The target is a bacterial YbjN domain-containing protein.

Target sequence: MDSVRAQFEQLIDGSASEHNWVREEGHLVVSLPQGRRQQVDVEYFDHDGLPMVRFHTRIGSTRQIRSERLVFALELNWTLPHGAMAVHAETLAIVETMALAGARPEKVASVVVFLAEMADRYEKSFFGQDDY

Starting binder sequence: MSEVEEILERIEELLEEFKEEVDEAPDAALKERFFDVVDLYIEFAIFREDPDVPDEIFDRAKEYYHEFAEAYREEVEERERQ

Predicted structure:
């Protein structure tokens, strides 16, 4: 666990430097067009002895979204190349899990950026235009 | 032409443009086009809450979006295998 995680953390450091992410404890801050930013959380866990990471990023509160839009989010999941939307603790988020072993920097970066971009667009479309 | 029908037409147009460019476009351009269509389809979902818009319109937009999303996903997967 510790050795594999340490190697993965070095991979994340490299990706953050290459893509100009701000790395903070437990998450990455991804820069998006027009000065927008999206936090992507990094959670490690073990599944049957296999070291895993869960990337997840918040879209918004389920109290602020109509149930029809939550069903719509589930429909979109089928078509995404990365990630899936999920509800946890009254929060809509996009989640992707992967094994630490054999992870490639370009794949990890692709996942992180896609999650950040998709969450930002969903938040903007589902919450930001109709909040009042 | 209603606002919903305009959105449907725009989704169809972007799908046809994607089909013409998919083999040659760089990864960043494909992703940008995917997000453009997603933005339109999400905007379309807001109209789904309007009971005056016929279900047939939503069904057609859904068909175009799924065709687009499947084509995009297949191309991404093919490039990742190479």
């Amino acid at each position: 666990m510790d050795s594999v995680r340490a190697q993965f953390e070095q991979l994340i450091d490299g990706s953050a430097s290459e893509h100009n992410w701000v790395r903070e404890e437990g998450h990455l801050v991804v820069s998006l067009p027009q000065g927008r930013r999206q936090q992507v959380d990094v959670e490690y866990f073990d599944h049957d002895g296999l070291p895993m990471v869960r990337f997840h990023t918040r879209i918004g509160s389920t109290r602020q979204i109509r149930s029809e839009r939550l069903v719509f989010a589930l429909e979109l999941n089928w078509t995404l190349p990365h990630g899936a939307m999920a509800v946890h603790a009254e929060t809509l988020a996009i989640v992707e899990t992967m094994a630490l072993a054999g992870a490639r920097p370009e794949k990890v970066a692709s996942v992180v950026v896609f999650l950040a971009e998709m969450a930002d667009r969903y938040e903007k479309s589902f919450f930001g235009q109709d909040d009042y | 032409m209603s606002e919903v029908e305009e959105i449907l037409e725009r989704i169809e147009e972007l799908l046809e443009e994607f089909k013409e460019e998919v083999d040659e476009a760089p990864d960043a351009a494909l992703k940008e086009r995917f997000f453009d269509v997603v933005d339109l389809y999400i905007e379309f979902a807001i109209f789904r809450e309007d009971p005056d818009v016929p279900d047939e319109i939503f069904d057609r937009a859904k068909e175009y979006y799924h065709e687009f999303a499947e084509a995009y996903r297949e191309e991404v997967e093919e490039r990742e295998r190479q």

All structures and binding changes here are a model's predictions, not measurements.

Problem: What happens when three binder residues are replaced: serine 2 to threonine, alanine 28 to serine and isoleucine 46 to phenylalanine?

Solution: The variant is predicted to be neutral, so the starting design remains the running best. Positions 2 and 28 make no lasting target contact. In helix 2, the larger Phe46 rests against target Arg69, which isoleucine only grazed, but the set brings no net gain.

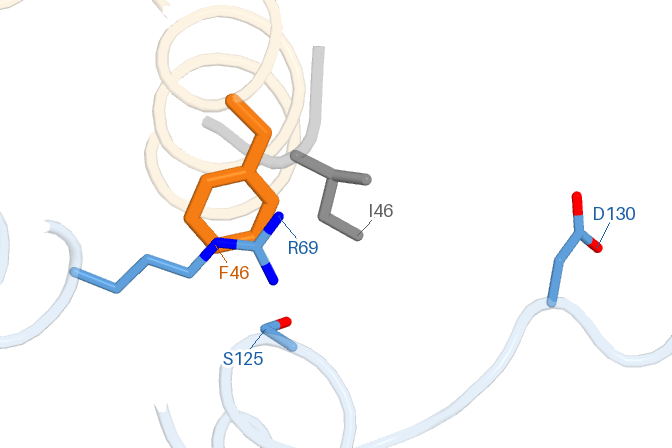
Isoleucine 46 to phenylalanine, with the old side chain gray, the new one orange, and target Arg69, Ser125 and Asp130 blue. Only one of the repeated predictions is pictured each time, with dashes for its possible hydrogen bonds; a bond that most other predictions lack is treated as absent in the text.

Problem: How does the binder fare with aspartate 39 to tryptophan, isoleucine 42 to glutamine and tyrosine 65 to valine?

Solution: Predicted affinity is lower, and the variant is dropped. It cannot be placed reliably, so only the old contacts offer clues. Binder Asp39 paired with target Arg121, Ile42 lay against target Tyr122, Ser125 and Phe126, and Tyr65 hydrogen-bonded to target Thr79. Losing any of these could matter.

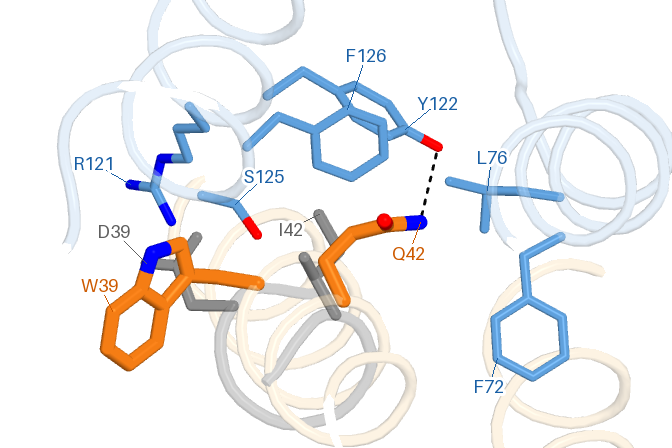
Isoleucine 42 to glutamine and aspartate 39 to tryptophan, near target Arg121, Tyr122 and Phe126.

Problem: What follows from aspartate 39 to glutamate and valine 76 to leucine?

Solution: The pair is predicted to be beneficial and becomes the running best. Binder Glu39 keeps the salt bridge to target Arg121, while the longer Leu76 in helix 3 settles against target Pro81. Binder Asp36 also gains a bridge to that arginine, and Ile42 reaches target Leu76. Fuller nonpolar packing with the charge preserved may explain the gain.

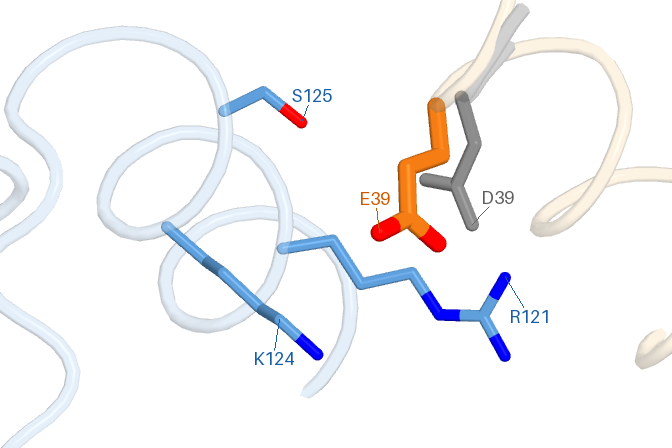
Aspartate 39 to glutamate, beside target Arg121, Lys124 and Ser125.

Problem: What is the effect of alanine 25 to leucine, arginine 73 to isoleucine and glutamate 78 to arginine?

Solution: The variant is expected to reduce affinity and is set aside. None of the original residues contacts the target steadily, and the new Ile73 only brushes target Thr79 and Pro81. The contacts do not explain the loss.

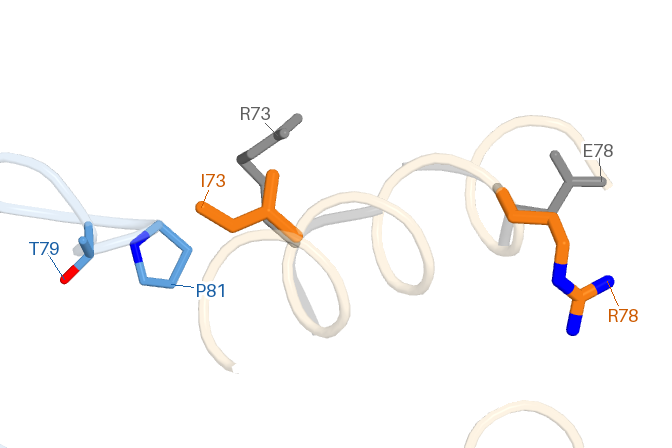
Arginine 73 to isoleucine and glutamate 78 to arginine, with target Thr79 and Pro81.

Problem: What if arginine 73 to isoleucine comes with glutamate 6 to arginine and histidine 66 to phenylalanine?

Solution: This is computed to be unfavorable and is not kept. No dependable complex emerges, and of the three original residues only His66 even grazed the target, at Thr79, so the cause is unclear.

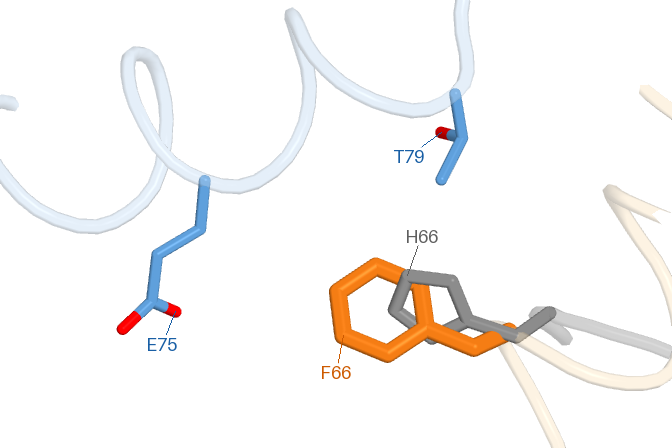
Histidine 66 to phenylalanine, near target Glu75 and Thr79.

Problem: How do isoleucine 46 to phenylalanine and arginine 73 to isoleucine work together?

Solution: The variant is less likely to bind, by the model, so the running best stands. Yet packing increases: binder Phe46 meets target Arg69, Ser125 and Phe126, and Ile73 meets target Thr79. Every variant with Ile73 has lost ground, which casts suspicion on that replacement without isolating it.

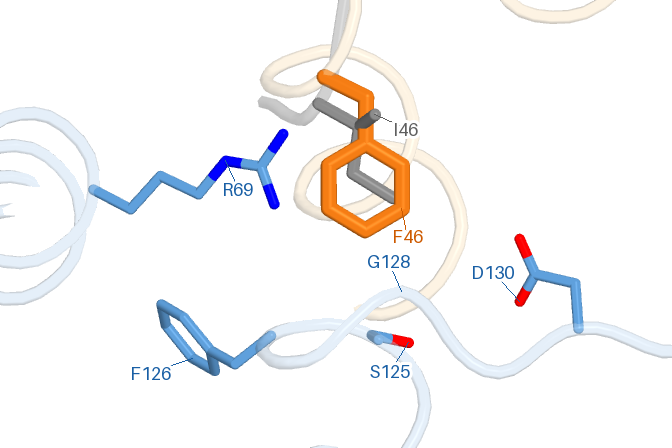
Isoleucine 46 to phenylalanine, among target Arg69, Ser125 and Phe126.

Problem: What comes of phenylalanine 34 to tyrosine, glutamate 39 to aspartate and isoleucine 42 to valine?

Solution: The set is predicted to be deleterious and is discarded. Its placement is uncertain. Previously, binder Phe34 touched target Pro81 and Phe114, while Ile42 nestled among target Phe72, Leu76, Tyr122, Ser125 and Phe126. An added hydroxyl or a smaller side chain may suit these largely nonpolar surfaces poorly.

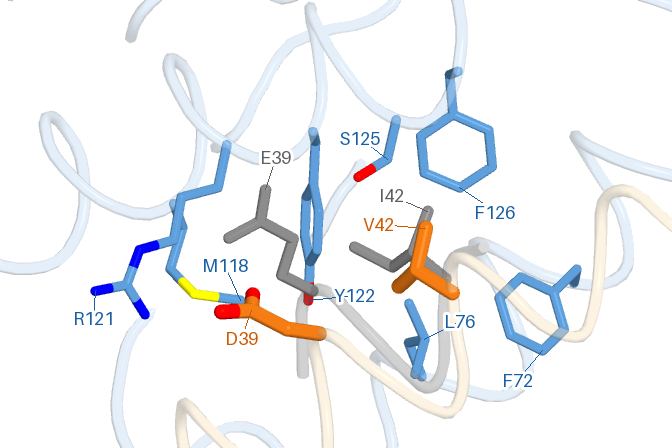
Isoleucine 42 to valine and glutamate 39 to aspartate, with target Phe72, Leu76, Arg121 and Tyr122.

Problem: What results from glutamate 43 to proline, glutamate 49 to isoleucine and tyrosine 65 to histidine?

Solution: Predicted affinity is far lower, and the variant is rejected. No trustworthy arrangement is found. Proline may disrupt helix 2, isoleucine cannot reproduce the salt bridges from binder Glu49 to target Arg66 and Arg69, and histidine may fit target Leu76 and Thr79 less well than tyrosine.

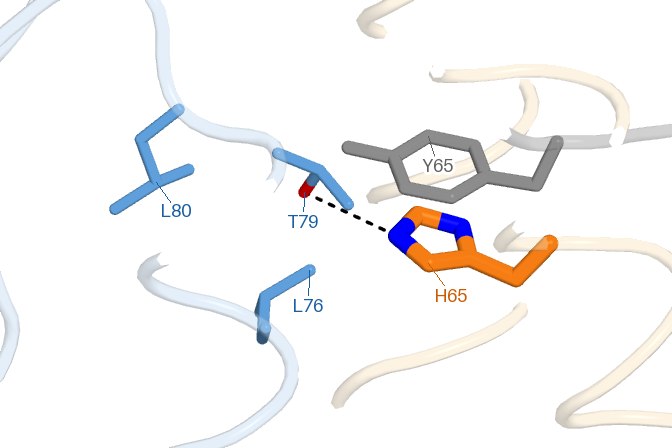
Tyrosine 65 to histidine, beside target Leu76, Thr79 and Leu80.

Problem: What about phenylalanine 34 to valine, alanine 45 to methionine and glutamate 49 to leucine?

Solution: The model finds this variant much less likely to bind, and it is dropped. Its docking is unreliable, but methionine may crowd target Phe72, where the small binder Ala45 fitted. The ring at position 34 and the charge at 49 also disappear.

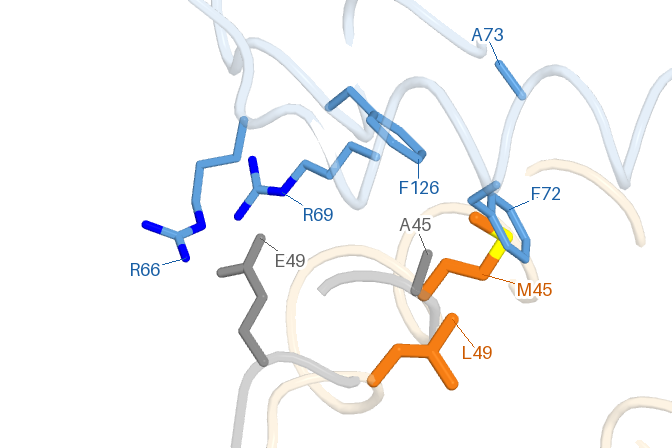
Glutamate 49 to leucine and alanine 45 to methionine, overlaid on the earlier design's pose near target Arg66, Arg69 and Phe72.

Problem: How does the binder respond to phenylalanine 35 to glycine, isoleucine 46 to alanine and glutamate 49 to aspartate?

Solution: The replacements are computed to be strongly unfavorable and are not adopted. The bound geometry is unresolved. Binder Phe35 had covered target Phe114, Glu117, Met118 and Arg121; glycine removes that cover and tends to loosen helices. Shortening the other two side chains may add to the cost.

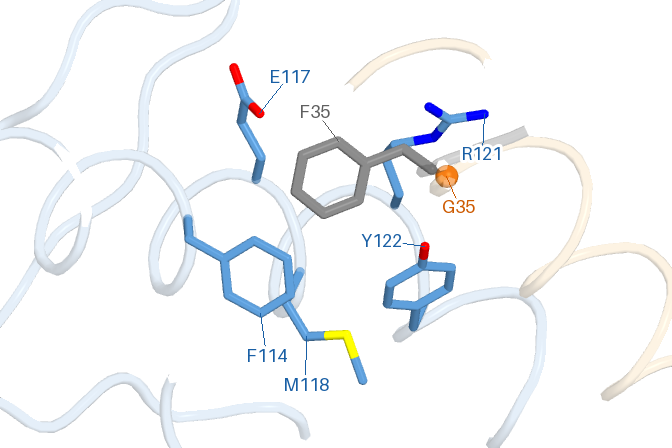
Phenylalanine 35 to glycine, facing target Phe114, Glu117, Met118 and Arg121.

Problem: What happens with valine 38 to serine, isoleucine 46 to phenylalanine and glutamate 70 to arginine?

Solution: The variant is expected to enhance affinity greatly and becomes the running best. Where valine only skimmed target Leu76 and Met118, binder Ser38 hydrogen-bonds to target Tyr122. Binder Phe46 lies against target Arg69 and Phe126. Binder Arg70 has no steady partner, but nearby Arg73 now hydrogen-bonds to the backbone of target Thr79. Since earlier Phe46 variants brought no gain, the new hydrogen bonds are plausible contributors, though no replacement is tested alone.

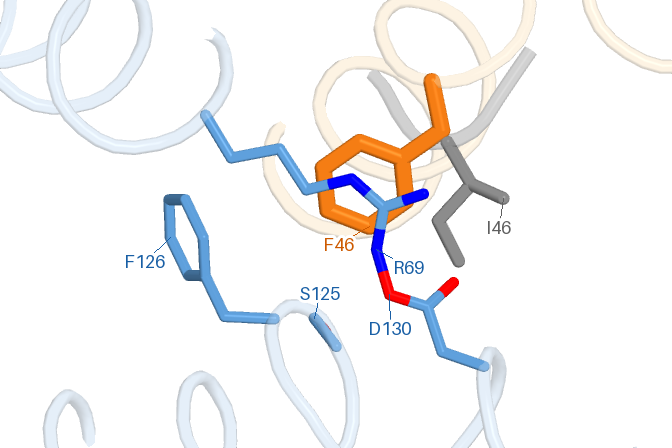
Isoleucine 46 to phenylalanine, with target Arg69, Ser125, Phe126 and Asp130.

Problem: What is the effect of valine 4 to alanine, phenylalanine 44 to leucine and phenylalanine 47 to leucine?

Solution: Predicted affinity is higher, making this the running best. None of these positions, in helices 1 and 2, steadily touches the target, but binder Phe46 now also reaches target Phe72. The smaller side chains may act indirectly, by adjusting how the helices sit.

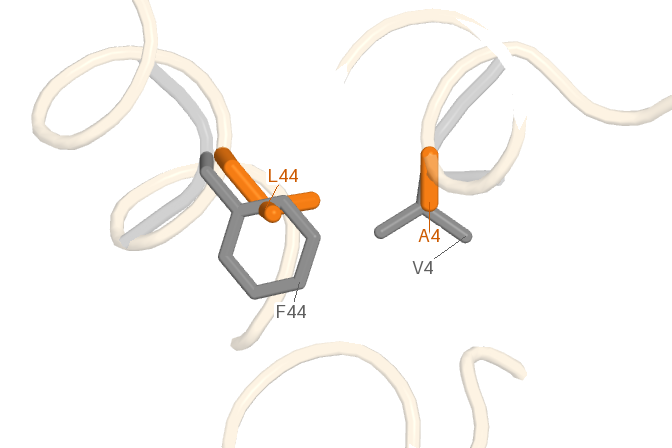
Valine 4 to alanine and phenylalanine 44 to leucine, with no target residue near enough to draw.

Problem: What follows from glutamate 32 to tyrosine and phenylalanine 35 to histidine?

Solution: The pair is predicted to be deleterious and is left behind. Both new residues hydrogen-bond to target Glu117, and position 32 no longer puts a like charge beside it. However, binder Glu32's salt bridge to target Arg121 is gone, and His35 misses target Met118. The new bonds apparently fail to repay those losses.

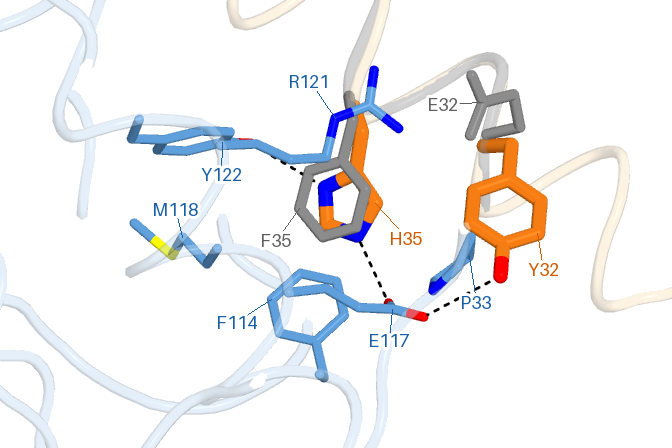
Phenylalanine 35 to histidine and glutamate 32 to tyrosine, near target Phe114, Glu117, Met118 and Arg121.

Problem: How do phenylalanine 35 to asparagine, tyrosine 65 to phenylalanine and arginine 73 to lysine fare?

Solution: They are expected to reduce affinity sharply and are not retained. Binder Asn35 touches only target Arg121, giving up the nonpolar patch. Binder Phe65 keeps its packing but lacks the hydroxyl that bonded to target Thr79, and Lys73 shifts to target Pro81 and the Trp78 backbone. Losing the ring at 35 is a likely factor, though the altered hydrogen bonds could matter too.

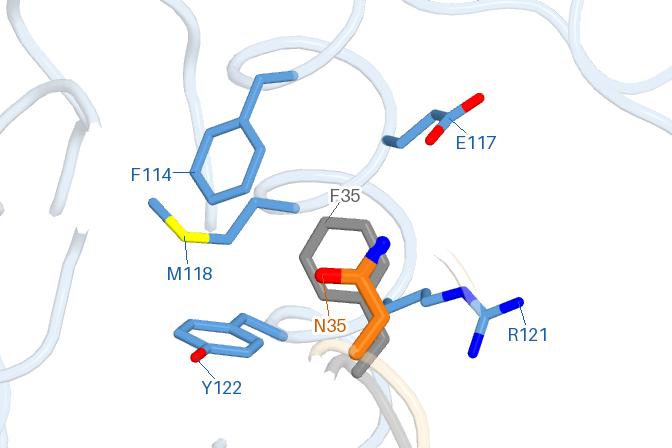
Phenylalanine 35 to asparagine, beside target Phe114, Met118 and Arg121.

Problem: What comes of glutamate 32 to alanine and isoleucine 42 to alanine?

Solution: Predicted affinity is much lower, so the running best holds. Binder Ala32 cannot form a salt bridge with target Arg121. Binder Ala42 still touches target Phe72 but loses Leu76, Tyr122, Ser125 and Phe126, probably leaving a hollow in the interface.

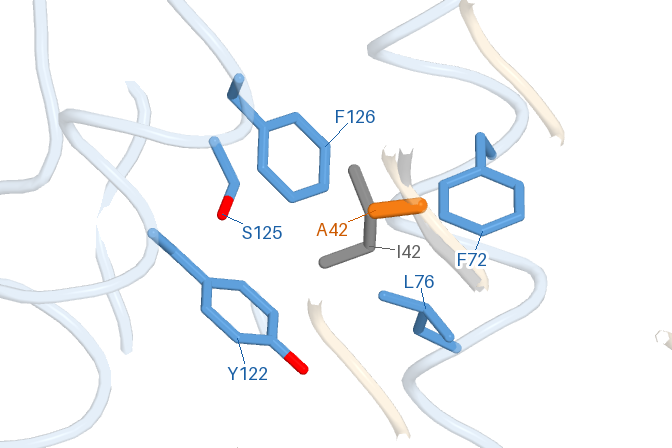
Isoleucine 42 to alanine, among target Phe72, Leu76, Tyr122, Ser125 and Phe126.

Problem: What results from glutamate 20 to arginine, phenylalanine 58 to tyrosine and histidine 66 to phenylalanine?

Solution: The variant is predicted to be neutral and is not carried forward. Binder Arg20 has no lasting target contact, Tyr58 grazes target Phe72, and Phe66 leans on target Thr79. These modest contacts seem to add little.

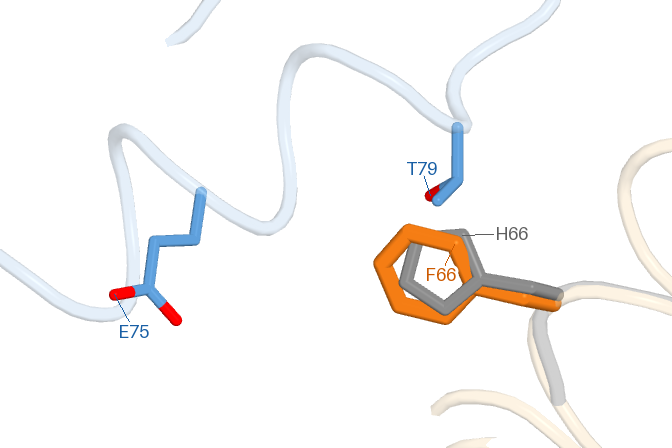
Histidine 66 to phenylalanine, with target Glu75 and Thr79.

Problem: What about aspartate 36 to asparagine, glutamate 49 to isoleucine and arginine 73 to tyrosine?

Solution: The set is computed to be highly unfavorable and is discarded. Binder Asn36 trades a salt bridge with target Arg121 for a hydrogen bond. Binder Ile49 loses the bridge to target Arg69 and rests on target Glu68. Binder Tyr73 meets target Pro81 but gives up the backbone bond to target Thr79. Packing appears a poor substitute for these polar interactions.

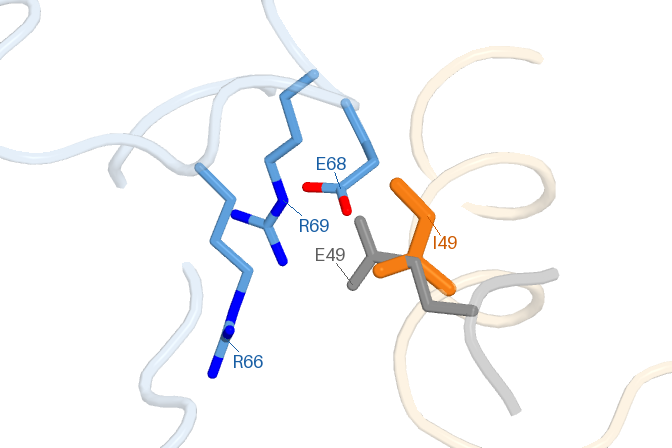
Glutamate 49 to isoleucine, near target Arg66, Glu68 and Arg69.

Problem: How does the binder respond to aspartate 27 to glutamate and histidine 66 to phenylalanine?

Solution: Predicted affinity is about unchanged, and the running best stays. Binder Glu27 just reaches target Ser110, and Phe66 again sits against target Thr79, suggesting that extra packing there offers little.

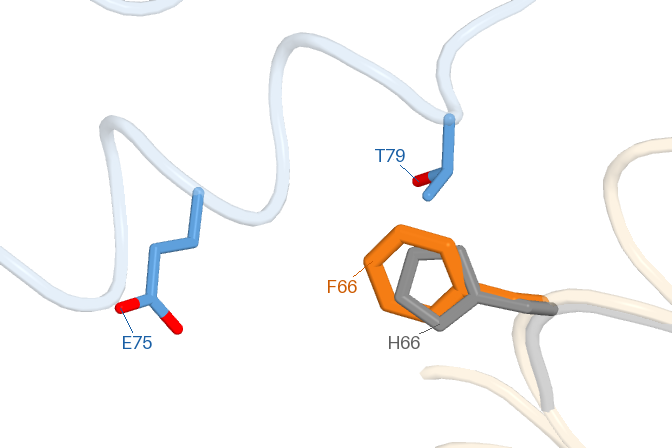
Histidine 66 to phenylalanine, beside target Glu75 and Thr79.

The overall best design carries Ala4, Ser38, Glu39, Leu44, Phe46, Leu47, Arg70 and Leu76, and its predicted affinity is far higher than that of the starting binder.

Final binder sequence: MSEAEEILERIEELLEEFKEEVDEAPDAALKERFFDVSELYIELAFLREDPDVPDEIFDRAKEYYHEFARAYREELEERERQ

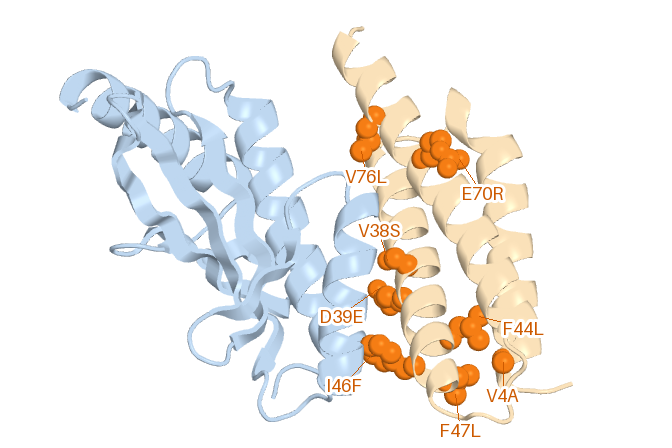
The whole final complex, with the target pale blue, the binder pale orange and the replaced side chains as orange spheres.

The predictions favor a nonpolar face on binder helix 2: Phe34 and Phe35 over target Phe114, Ile42 among target Phe72, Leu76, Tyr122 and Phe126, and Tyr41, a small Ala45 and Phe46 around target Phe72. Within that face, the best design has a small polar Ser38 bonded to target Tyr122.

They also favor acidic side chains at binder positions 32, 36 and 39 for target Arg121, and at 49 for target Arg69. From binder helix 3, Tyr65 and Arg73 hydrogen-bond to target Thr79, while Leu76 covers target Pro81.

Although the replacements all came in groups, the predictions argue against smaller or more polar residues at binder positions 34, 35 and 42, removing the charge at 49, replacing Tyr65 or Arg73, and putting proline or glycine into helix 2.